The surface this nanobody covers combines a helical stretch, adjoining loops and the face of a few strands, with arginines scattered among hydrophobic side chains. It belongs to Rpo5, a subunit of DNA-directed RNA polymerase from an unclassified Pyrobaculum. Every structure and effect described here is a model's prediction, and none has been checked by experiment.

Target sequence: MCLGVSRVSLGVKEAVVIPREEAKELLRRLRLRPWQLPWIRSSDPLAQAVGAKPGDVLKIVRESPTAGEFVTYRLVVPG

Starting nanobody: QVQLQESGGGLVQAGGSLRLSCAASGNTFSTYIMGWYRQAPGKEREFVAAIFPDGDTIYADSVKGRFTISRDNAKNTVYLQMNSLKPEDTAVYYCASDLGRYWGQGTQVTVSS

Predicted complex (target, then binder):
Amino acid sequence: MCLGVSRVSLGVKEAVVIPREEAKELLRRLRLRPWQLPWIRSSDPLAQAVGAKPGDVLKIVRESPTAGEFVTYRLVVPG
Amino acid sequence: QVQLQESGGGLVQAGGSLRLSCAASGNTFSTYIMGWYRQAPGKEREFVAAIFPDGDTIYADSVKGRFTISRDNAKNTVYLQMNSLKPEDTAVYYCASDLGRYWGQGTQVTVSS
């Protein structure tokens, strides 16, 4: 049995699916192909909470005790 | 502005190891995705490895299992440990931050057979 939603990182302040054109520009600047991003499963509670679908790029605003607020990106993958 | 300075490049025989360092200015280092890129003569600059603020790492397929990226936020430094080097790893290696907005000047790595 999976309770899902409580797995969201305590450090996550915000998560959004970014527009396709913004995701393309991110990948171009980093010189990455999409699958080279770190992944998040579409079944992950965070991905479900924002309605993310496979192929979307998720922008996650996190907070850490030492670094403060920062942004990470993940490719949503099936599963 | 962020300033990046690479070091640790050099000449090494195939099968050998090198460790590159990239010192970054400013306190914002810990909040940026840091990356290593390389450009061989006559080729476009290509992705090698990246490390996210939360510690996640990604690697180009050509270096997986041989290269390790790490960061030391206390020293504002990112490292690239390169093992089992091959002649095709010969390139100028660049450190980059902030989604490729800031780049270092590069450090030469030459792998001889």
């Amino acid at each position: 049995m999976c309770l899902g939603v409580s797995r969201v990182s305590l450090g996550v302040k915000e998560a959004v699916v970014i527009p396709r054109e913004e995701a393309k520009e991110l990948l171009r600047r980093l010189r990455l192909r999409p699958w080279q991003l770190p992944w998040i499963r579409s079944s992950d509670p965070l991905a479900q909470a924002v309605g993310a679908k496979p192929g979307d790029v998720l922008k996650i605003v996190r907070e850490s005790p030492t670094a403060g607020e920062f942004v990470t990106y993940r490719l949503v993958v099936p599963g | 502005q962020v300033q990046l300075q690479e070091s640790g490049g050099g000449l090494v025989q195939a099968g050998g190891s090198l460790r590159l360092s990239c010192a970054a200015s400013g306190n914002t280092f810990s909040t940026y995705i840091m990356g290593w890129y390389r450009q061989a003569p006559g080729k476009e600059r290509e992705f090698v490895a990246a490390i996210f603020p939360d510690g996640d790492t990604i690697y180009a397929d050509s270096v997986k299992g041989r290269f390790t990226i790490s960061r030391d936020n206390a020293k504002n430094t990112v490292y690239l440990q390169m093992n089992s080097l091959k002649p095709e790893d010969t390139a100028v290696y660049y450190c980059a931050s902030d989604l490729g907005r800031y780049w270092g000047q590069g450090t030469q790595v030459t792998v001889s057979s």

Residues are numbered sequentially along each chain, not by an antibody scheme. Each candidate is made from, and compared with, the incumbent, meaning the best design so far. The starting nanobody, which the model cannot place on the target with confidence, is the first incumbent.

What happens when the nanobody's Asp54, in CDR2, changes to Val and its Leu99, in CDR3, to Ile? Computed binding goes down. Together the substitutions remove a negative charge and introduce side chains that branch close to the backbone. Neither design has a reliable pose, so contacts cannot explain the result or divide the blame.

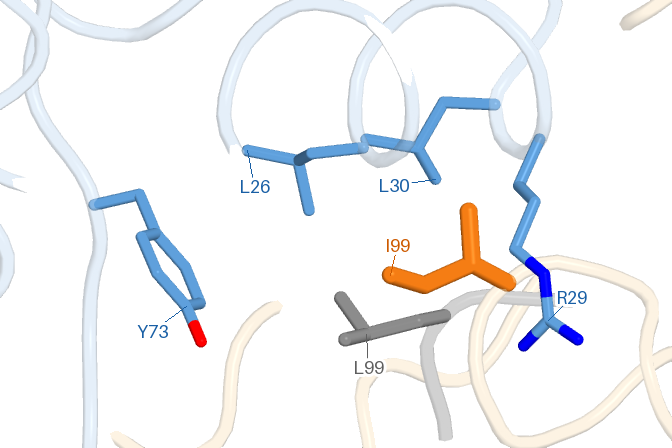
Leu99 to Ile, near the target's Leu26, Arg29, Leu30 and Tyr73, with the old side chain gray, the new one orange and target residues blue. In every panel, a dashed line is a polar contact in that particular model; the text follows the consensus of the predictions, so the two can differ.

How does Phe52 to His, in CDR2, fare? It is expected to hurt. Histidine is smaller and more polar than phenylalanine, so some hydrophobic contact may be lost, but that is a guess while the placement remains uncertain. The starting design stays the incumbent.

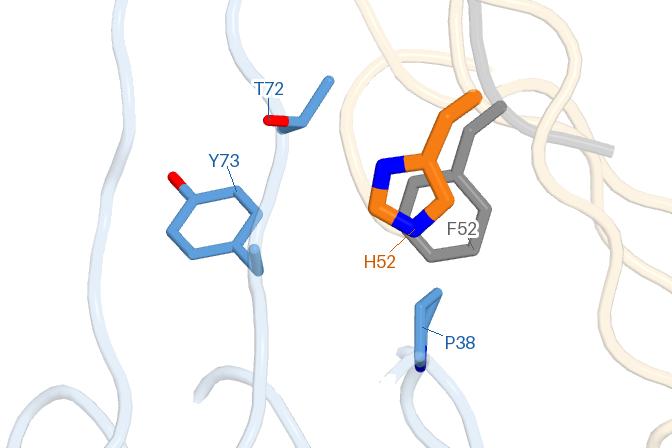
Phe52 to His, with the target's Pro38, Thr72 and Tyr73.

What about Asp54 to Glu together with Ile58 to Thr, both in CDR2? Computed binding rises sharply, and a credible pose appears. Glu54 forms salt bridges with the target's Arg62 and Arg74 and rests against Arg62 and Phe70. Thr58 meets the target's Gln36 and hydrogen-bonds to its backbone. Glutamate's extra carbon plausibly brings the charge within reach of the arginines, although the credit belongs to the pair of substitutions. Both carry forward in the new incumbent.

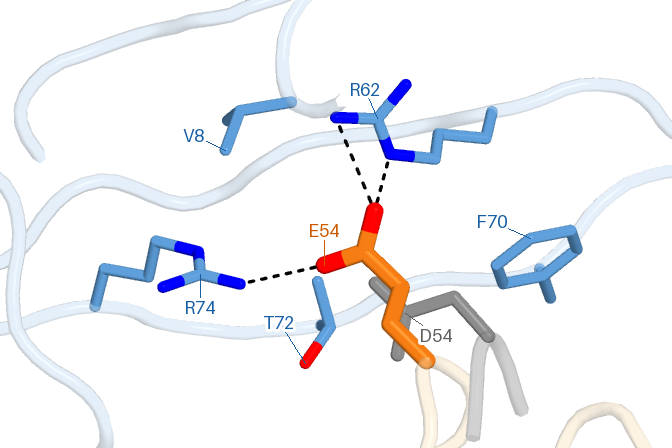
Asp54 to Glu, with target residues including Arg62, Phe70, Thr72 and Arg74.

In CDR1, what does Thr31 to Lys do? The model expects it to help. Threonine touches the target's Ala67 and Phe70, whereas lysine lies against Glu69 and Phe70. Its longer chain may fit along this surface better, but no salt bridge with Glu69 appears, so charge is not an established explanation. Lys31 joins the incumbent.

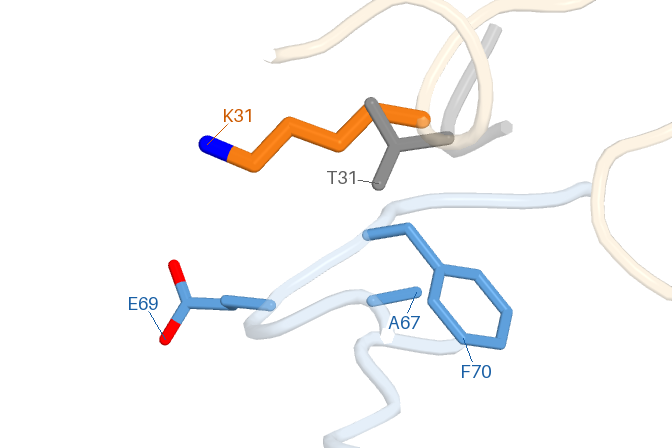
Thr31 to Lys, with the target's Ala67, Glu69 and Phe70.

And if Gly100, in CDR3, becomes Asn? Computed binding goes up. Glycine only grazes the target's Arg29, while asparagine hydrogen-bonds to that residue's backbone and sits against Leu30. The nanobody's framework Arg45 also gains a backbone hydrogen bond to the target's Arg31. These additions apparently outweigh the contacts lost between the nanobody's Ile33 and the target's Leu30, and between its Leu99 and the target's Arg29. This candidate becomes the incumbent.

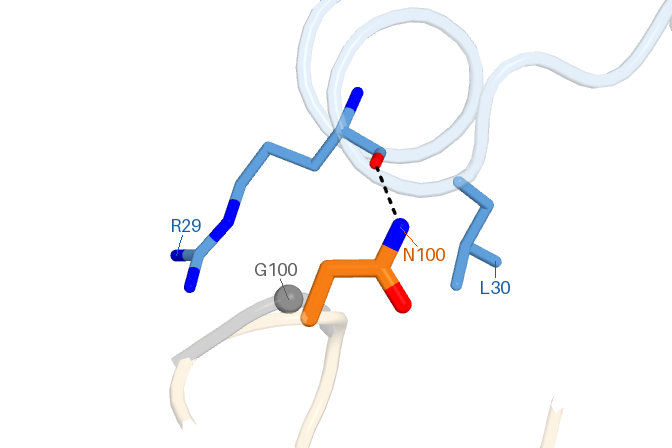
Gly100 to Asn, with the target's Arg29 and Leu30.

Next door in CDR3, what comes of Leu99 to Tyr? It is expected to hurt badly. Leucine nestles against the target's Leu26 and Leu30, and its backbone hydrogen-bonds to Arg29. Tyrosine keeps all of this, reaches Tyr73 and adds a hydrogen bond to the backbone of Val71. The contacts do not explain the loss, though the larger, more polar ring may fit awkwardly. Touching more of the target is no guarantee of a better prediction, and Leu99 stays.

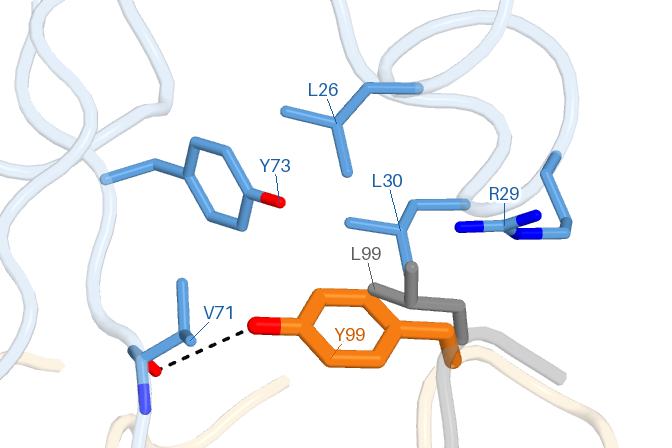
Leu99 to Tyr, with the target's Leu26, Arg29, Leu30, Val71 and Tyr73.

Back in CDR2, how does Pro53 to Lys turn out? Computed binding falls steeply. Proline lies against the target's Phe70 and Thr72, but lysine retains only Phe70, and the nanobody's Lys31 and Glu54 both lose touch with that ring. Proline restricts the backbone, so replacing it may loosen a loop shape on which its neighbors depend. The incumbent keeps Pro53.

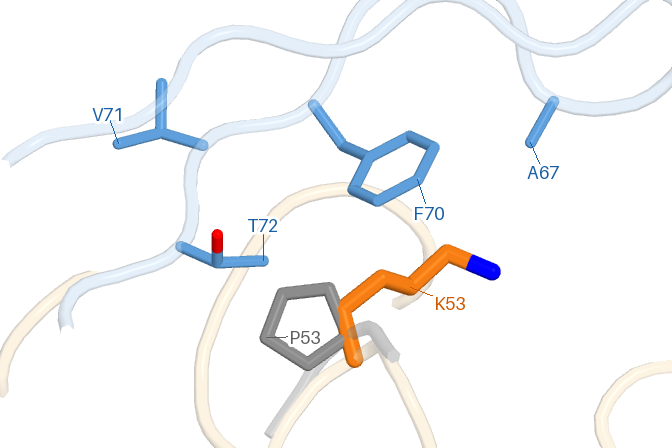
Pro53 to Lys, with the target's Ala67, Phe70, Val71 and Thr72.

What of the opposite charge, with Pro53 to Glu? This too is expected to hurt a great deal. Glutamate preserves proline's contacts with the target's Phe70 and Thr72, yet the neighboring Glu54 again comes away from Phe70. Since either charge does poorly, the loss of proline's shape is a likelier cause than the sign of the charge.

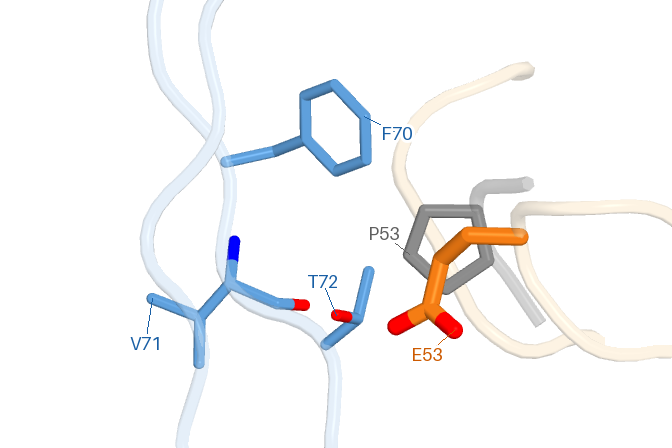
Pro53 to Glu, with the target's Phe70, Val71 and Thr72.

One position along, what follows from Glu54 to Asn? A large drop in computed binding. In the incumbent, glutamate contacts the target's Arg62, Phe70 and Thr72 and makes salt bridges with Arg62 and Arg74. The shorter, neutral asparagine keeps only Phe70. The nanobody's Tyr59 also loses its backbone hydrogen bond to the target's Gln36, and Ile33 regaining the target's Leu30 does not compensate. This substitution isolates position 54 and suggests that charge with sufficient reach matters there, so Glu54 remains.

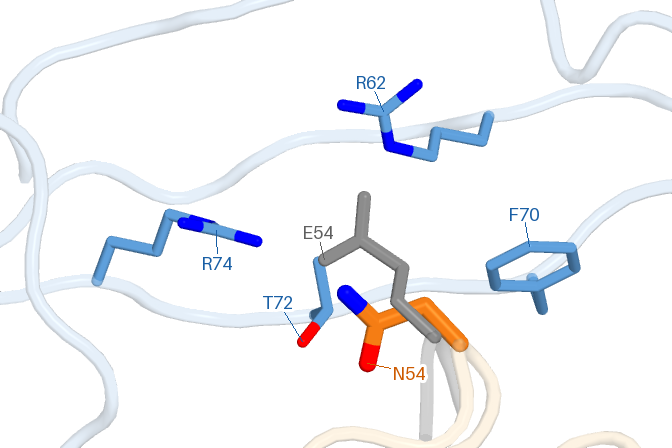
Glu54 to Asn, with the target's Arg62, Phe70, Thr72 and Arg74.

What does the model make of Pro53 to His? It expects this to hurt severely. Histidine touches the target's Phe70 but gives up Thr72, and Glu54 once more loses Phe70. That last change accompanies lysine, glutamate and histidine alike, which supports the inference that proline positions its neighbor. The incumbent is unchanged.

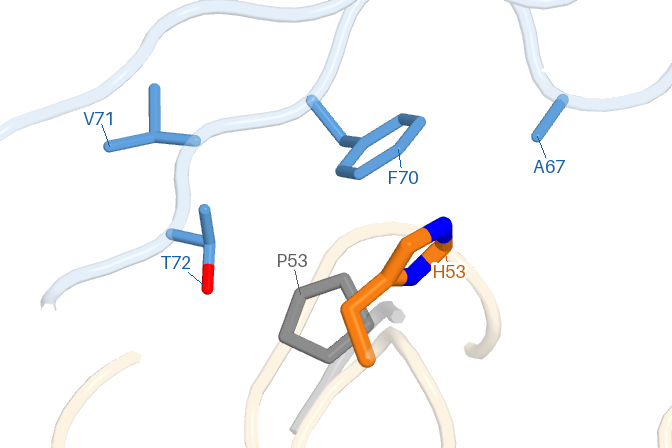
Pro53 to His, with the target's Ala67, Phe70, Val71 and Thr72.

Suppose Ile33, in CDR1, becomes Tyr while Asp56, in CDR2, becomes Ser: what then? Computed binding goes down. Position 33 trades the target's Tyr73 for Leu30. Serine stays against the target's Pro38 but cannot make aspartate's salt bridge with Arg74. Glu54 also loses Phe70 and Arg62, including the salt bridge to the latter. Weaker charge pairing is a reasonable explanation, but either substitution could be responsible for the decline, and neither is kept.

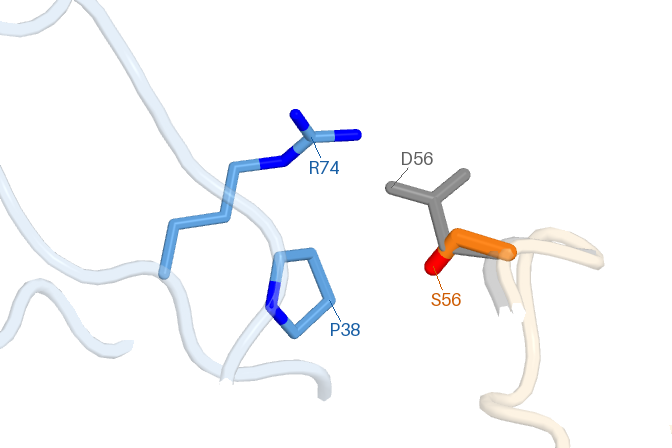
Asp56 to Ser, with the target's Pro38 and Arg74.

Where does Asn100 to Leu, in CDR3, lead? Computed binding ends up far lower. Leucine is similar in size and contacts the target's Arg29 and Leu30, but its side chain cannot hydrogen-bond to the Arg29 backbone. The backbone hydrogen bond from the nanobody's Arg45 to the target's Arg31 disappears too. With glycine and leucine both behind asparagine, this position seems to need a polar group more than bulk. Asn100 stays.

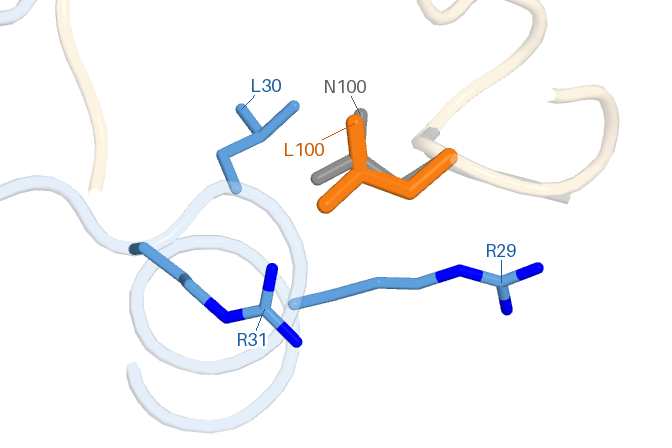
Asn100 to Leu, with the target's Arg29, Leu30 and Arg31.

What is the effect of Tyr59 to Val, in CDR2? Computed binding hardly moves. Tyrosine uses its backbone to hydrogen-bond to the target's Gln36, whereas valine only brushes that residue. Neither the aromatic ring nor this hydrogen bond appears essential. With no gain on offer, the incumbent retains Tyr59.

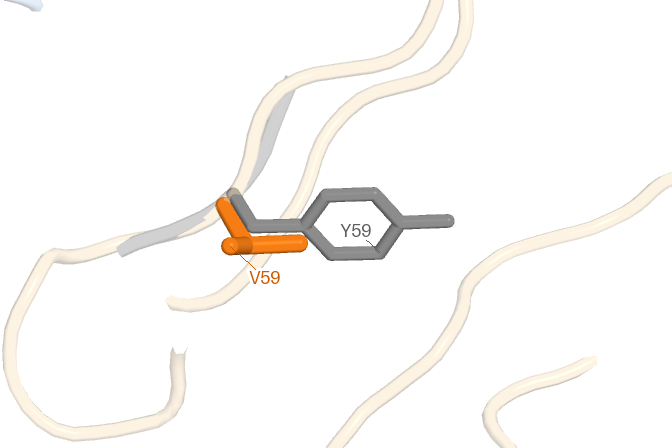
Tyr59 to Val, with no target residue near enough to be drawn.

And Thr58 to Pro, just before it in the chain? This is expected to make little difference. Proline stays against the target's Gln36 but lacks threonine's hydrogen bond to its backbone. That bond therefore looks dispensable, although Thr58's share in the earlier paired gain remains unknown, since isoleucine is not retested. Thr58 is retained.

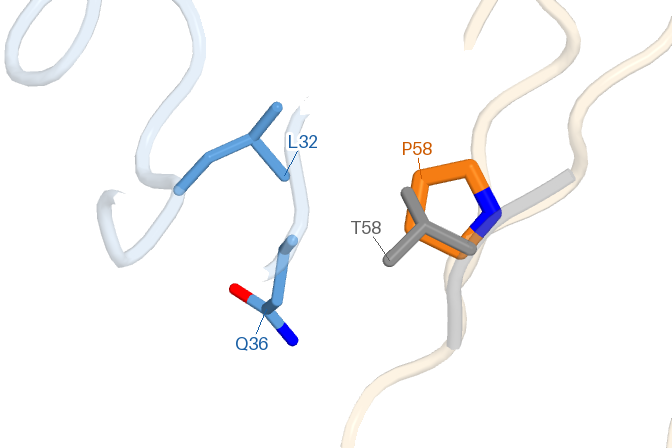
Thr58 to Pro, with the target's Leu32 and Gln36.

Returning to CDR1, what about Lys31 to Leu? Computed binding is about level. In the current incumbent, lysine contacts only the target's Phe70, and leucine keeps that contact while adding Ala67. An uncharged side chain does about as well, which argues against positive charge as the source of lysine's earlier advantage. Lys31 stays.

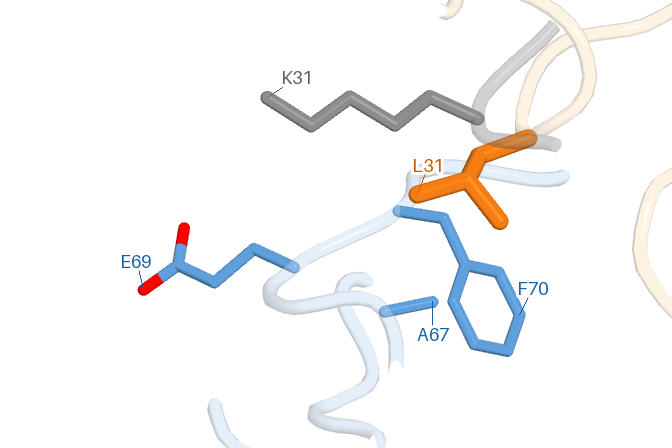
Lys31 to Leu, with the target's Ala67, Glu69 and Phe70.

How does Lys31 to Asn compare? It is expected neither to help nor to hurt appreciably. Asparagine also rests on the target's Phe70 and adds a hydrogen bond to the backbone of Glu69, with no evident benefit. Charged, hydrophobic and polar side chains all serve here, though the contacts do not make clear why threonine does worse. The incumbent stands.

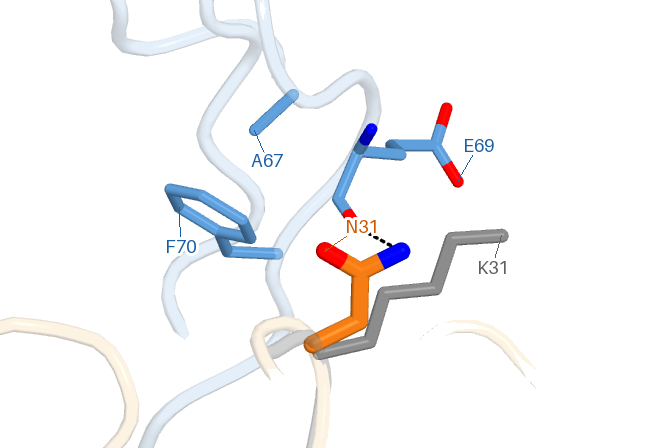
Lys31 to Asn, with the target's Ala67, Glu69 and Phe70.

What happens with Arg101 to Trp, in CDR3? Computed binding drops heavily, and the nanobody adopts a different pose. Arginine makes only glancing contact with the target's Arg29. Tryptophan instead lies among the target's Arg20, Ala23, Lys24, Leu27, Pro34 and Val57 and hydrogen-bonds to the backbone of Gly55. These contacts belong to another arrangement, so they are not additions to the existing interface. Even a marginal residue can apparently influence placement, and Arg101 is kept.

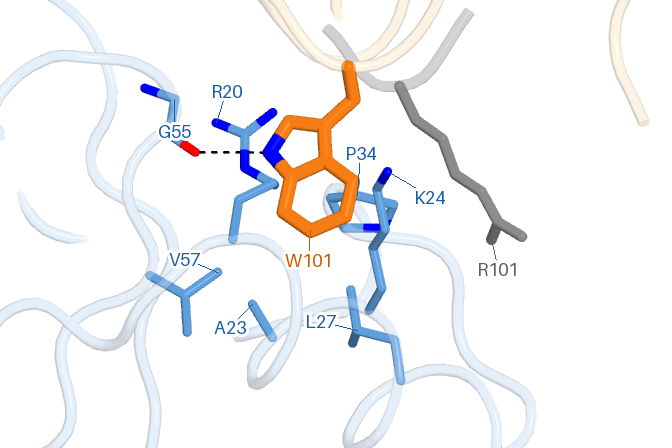
Arg101 to Trp, with the earlier binder laid onto the candidate's pose and target residues including Arg20, Leu27, Pro34 and Gly55.

And what of Leu99 to Arg, also in CDR3? The model expects it to hurt greatly and can no longer place the nanobody with confidence. Leucine sits against the target's Leu26 and Leu30, beside Arg29, a setting that probably suits a long, positively charged side chain poorly. No new contacts can be trusted, but the arginine and tyrosine results both fit a preference for a modestly sized hydrophobic residue.

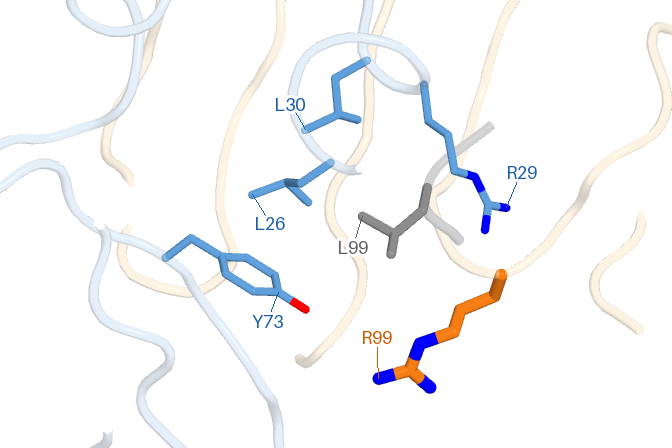
Leu99 to Arg, with the candidate laid onto the earlier design's pose beside the target's Leu26, Arg29, Leu30 and Tyr73.

The best design overall is the incumbent carrying Thr31 to Lys, Asp54 to Glu, Ile58 to Thr and Gly100 to Asn. Its computed binding is far above that of the starting nanobody, and its interface is predicted with confidence.

Final nanobody: QVQLQESGGGLVQAGGSLRLSCAASGNTFSKYIMGWYRQAPGKEREFVAAIFPEGDTTYADSVKGRFTISRDNAKNTVYLQMNSLKPEDTAVYYCASDLNRYWGQGTQVTVSS

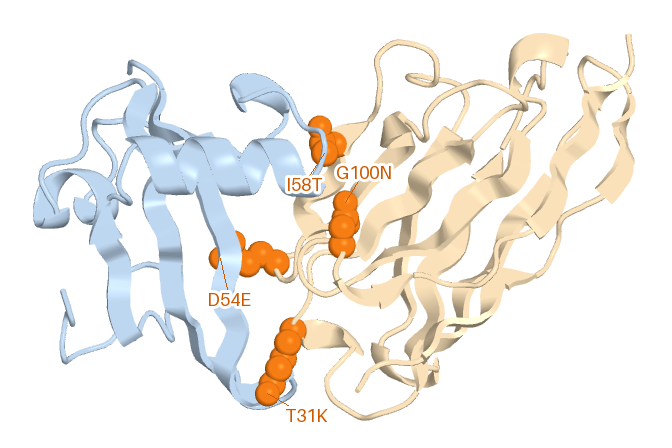
The whole final complex, with the target pale blue, the nanobody pale orange and the side chains that differ from the start as orange spheres.

For this target, the predictions favor an acidic CDR2 facing the strands. That means a long, negatively charged Glu54 reaching the target's Arg62 and Arg74, with a rigid Pro53 against Phe70 and Thr72. Asp56 also pairs with the target's Arg74, though its contribution is not isolated. At the helix, they favor a hydrophobic Leu99 against the target's Leu26 and Leu30, and a small, polar Asn100 hydrogen-bonding to the backbone of Arg29.

Around these, the nanobody's Phe52 covers the target's Leu37 and Pro38, and Ile33 meets Tyr73. Framework residues Tyr37, Arg45 and Phe47 engage the target from Leu30 to Leu32, but no candidate varies them. Nanobody positions 31, 58 and 59 allow some choice: Lys, Leu or Asn at 31, Thr or Pro at 58, and Tyr or Val at 59.

The predictions argue against replacing Pro53, giving up the charge and reach of Glu54, putting a bulky or charged residue at 99, or introducing Leu at 100 or Trp at 101. They favor keeping the existing charge pairs and loop shapes over simply touching more of the target.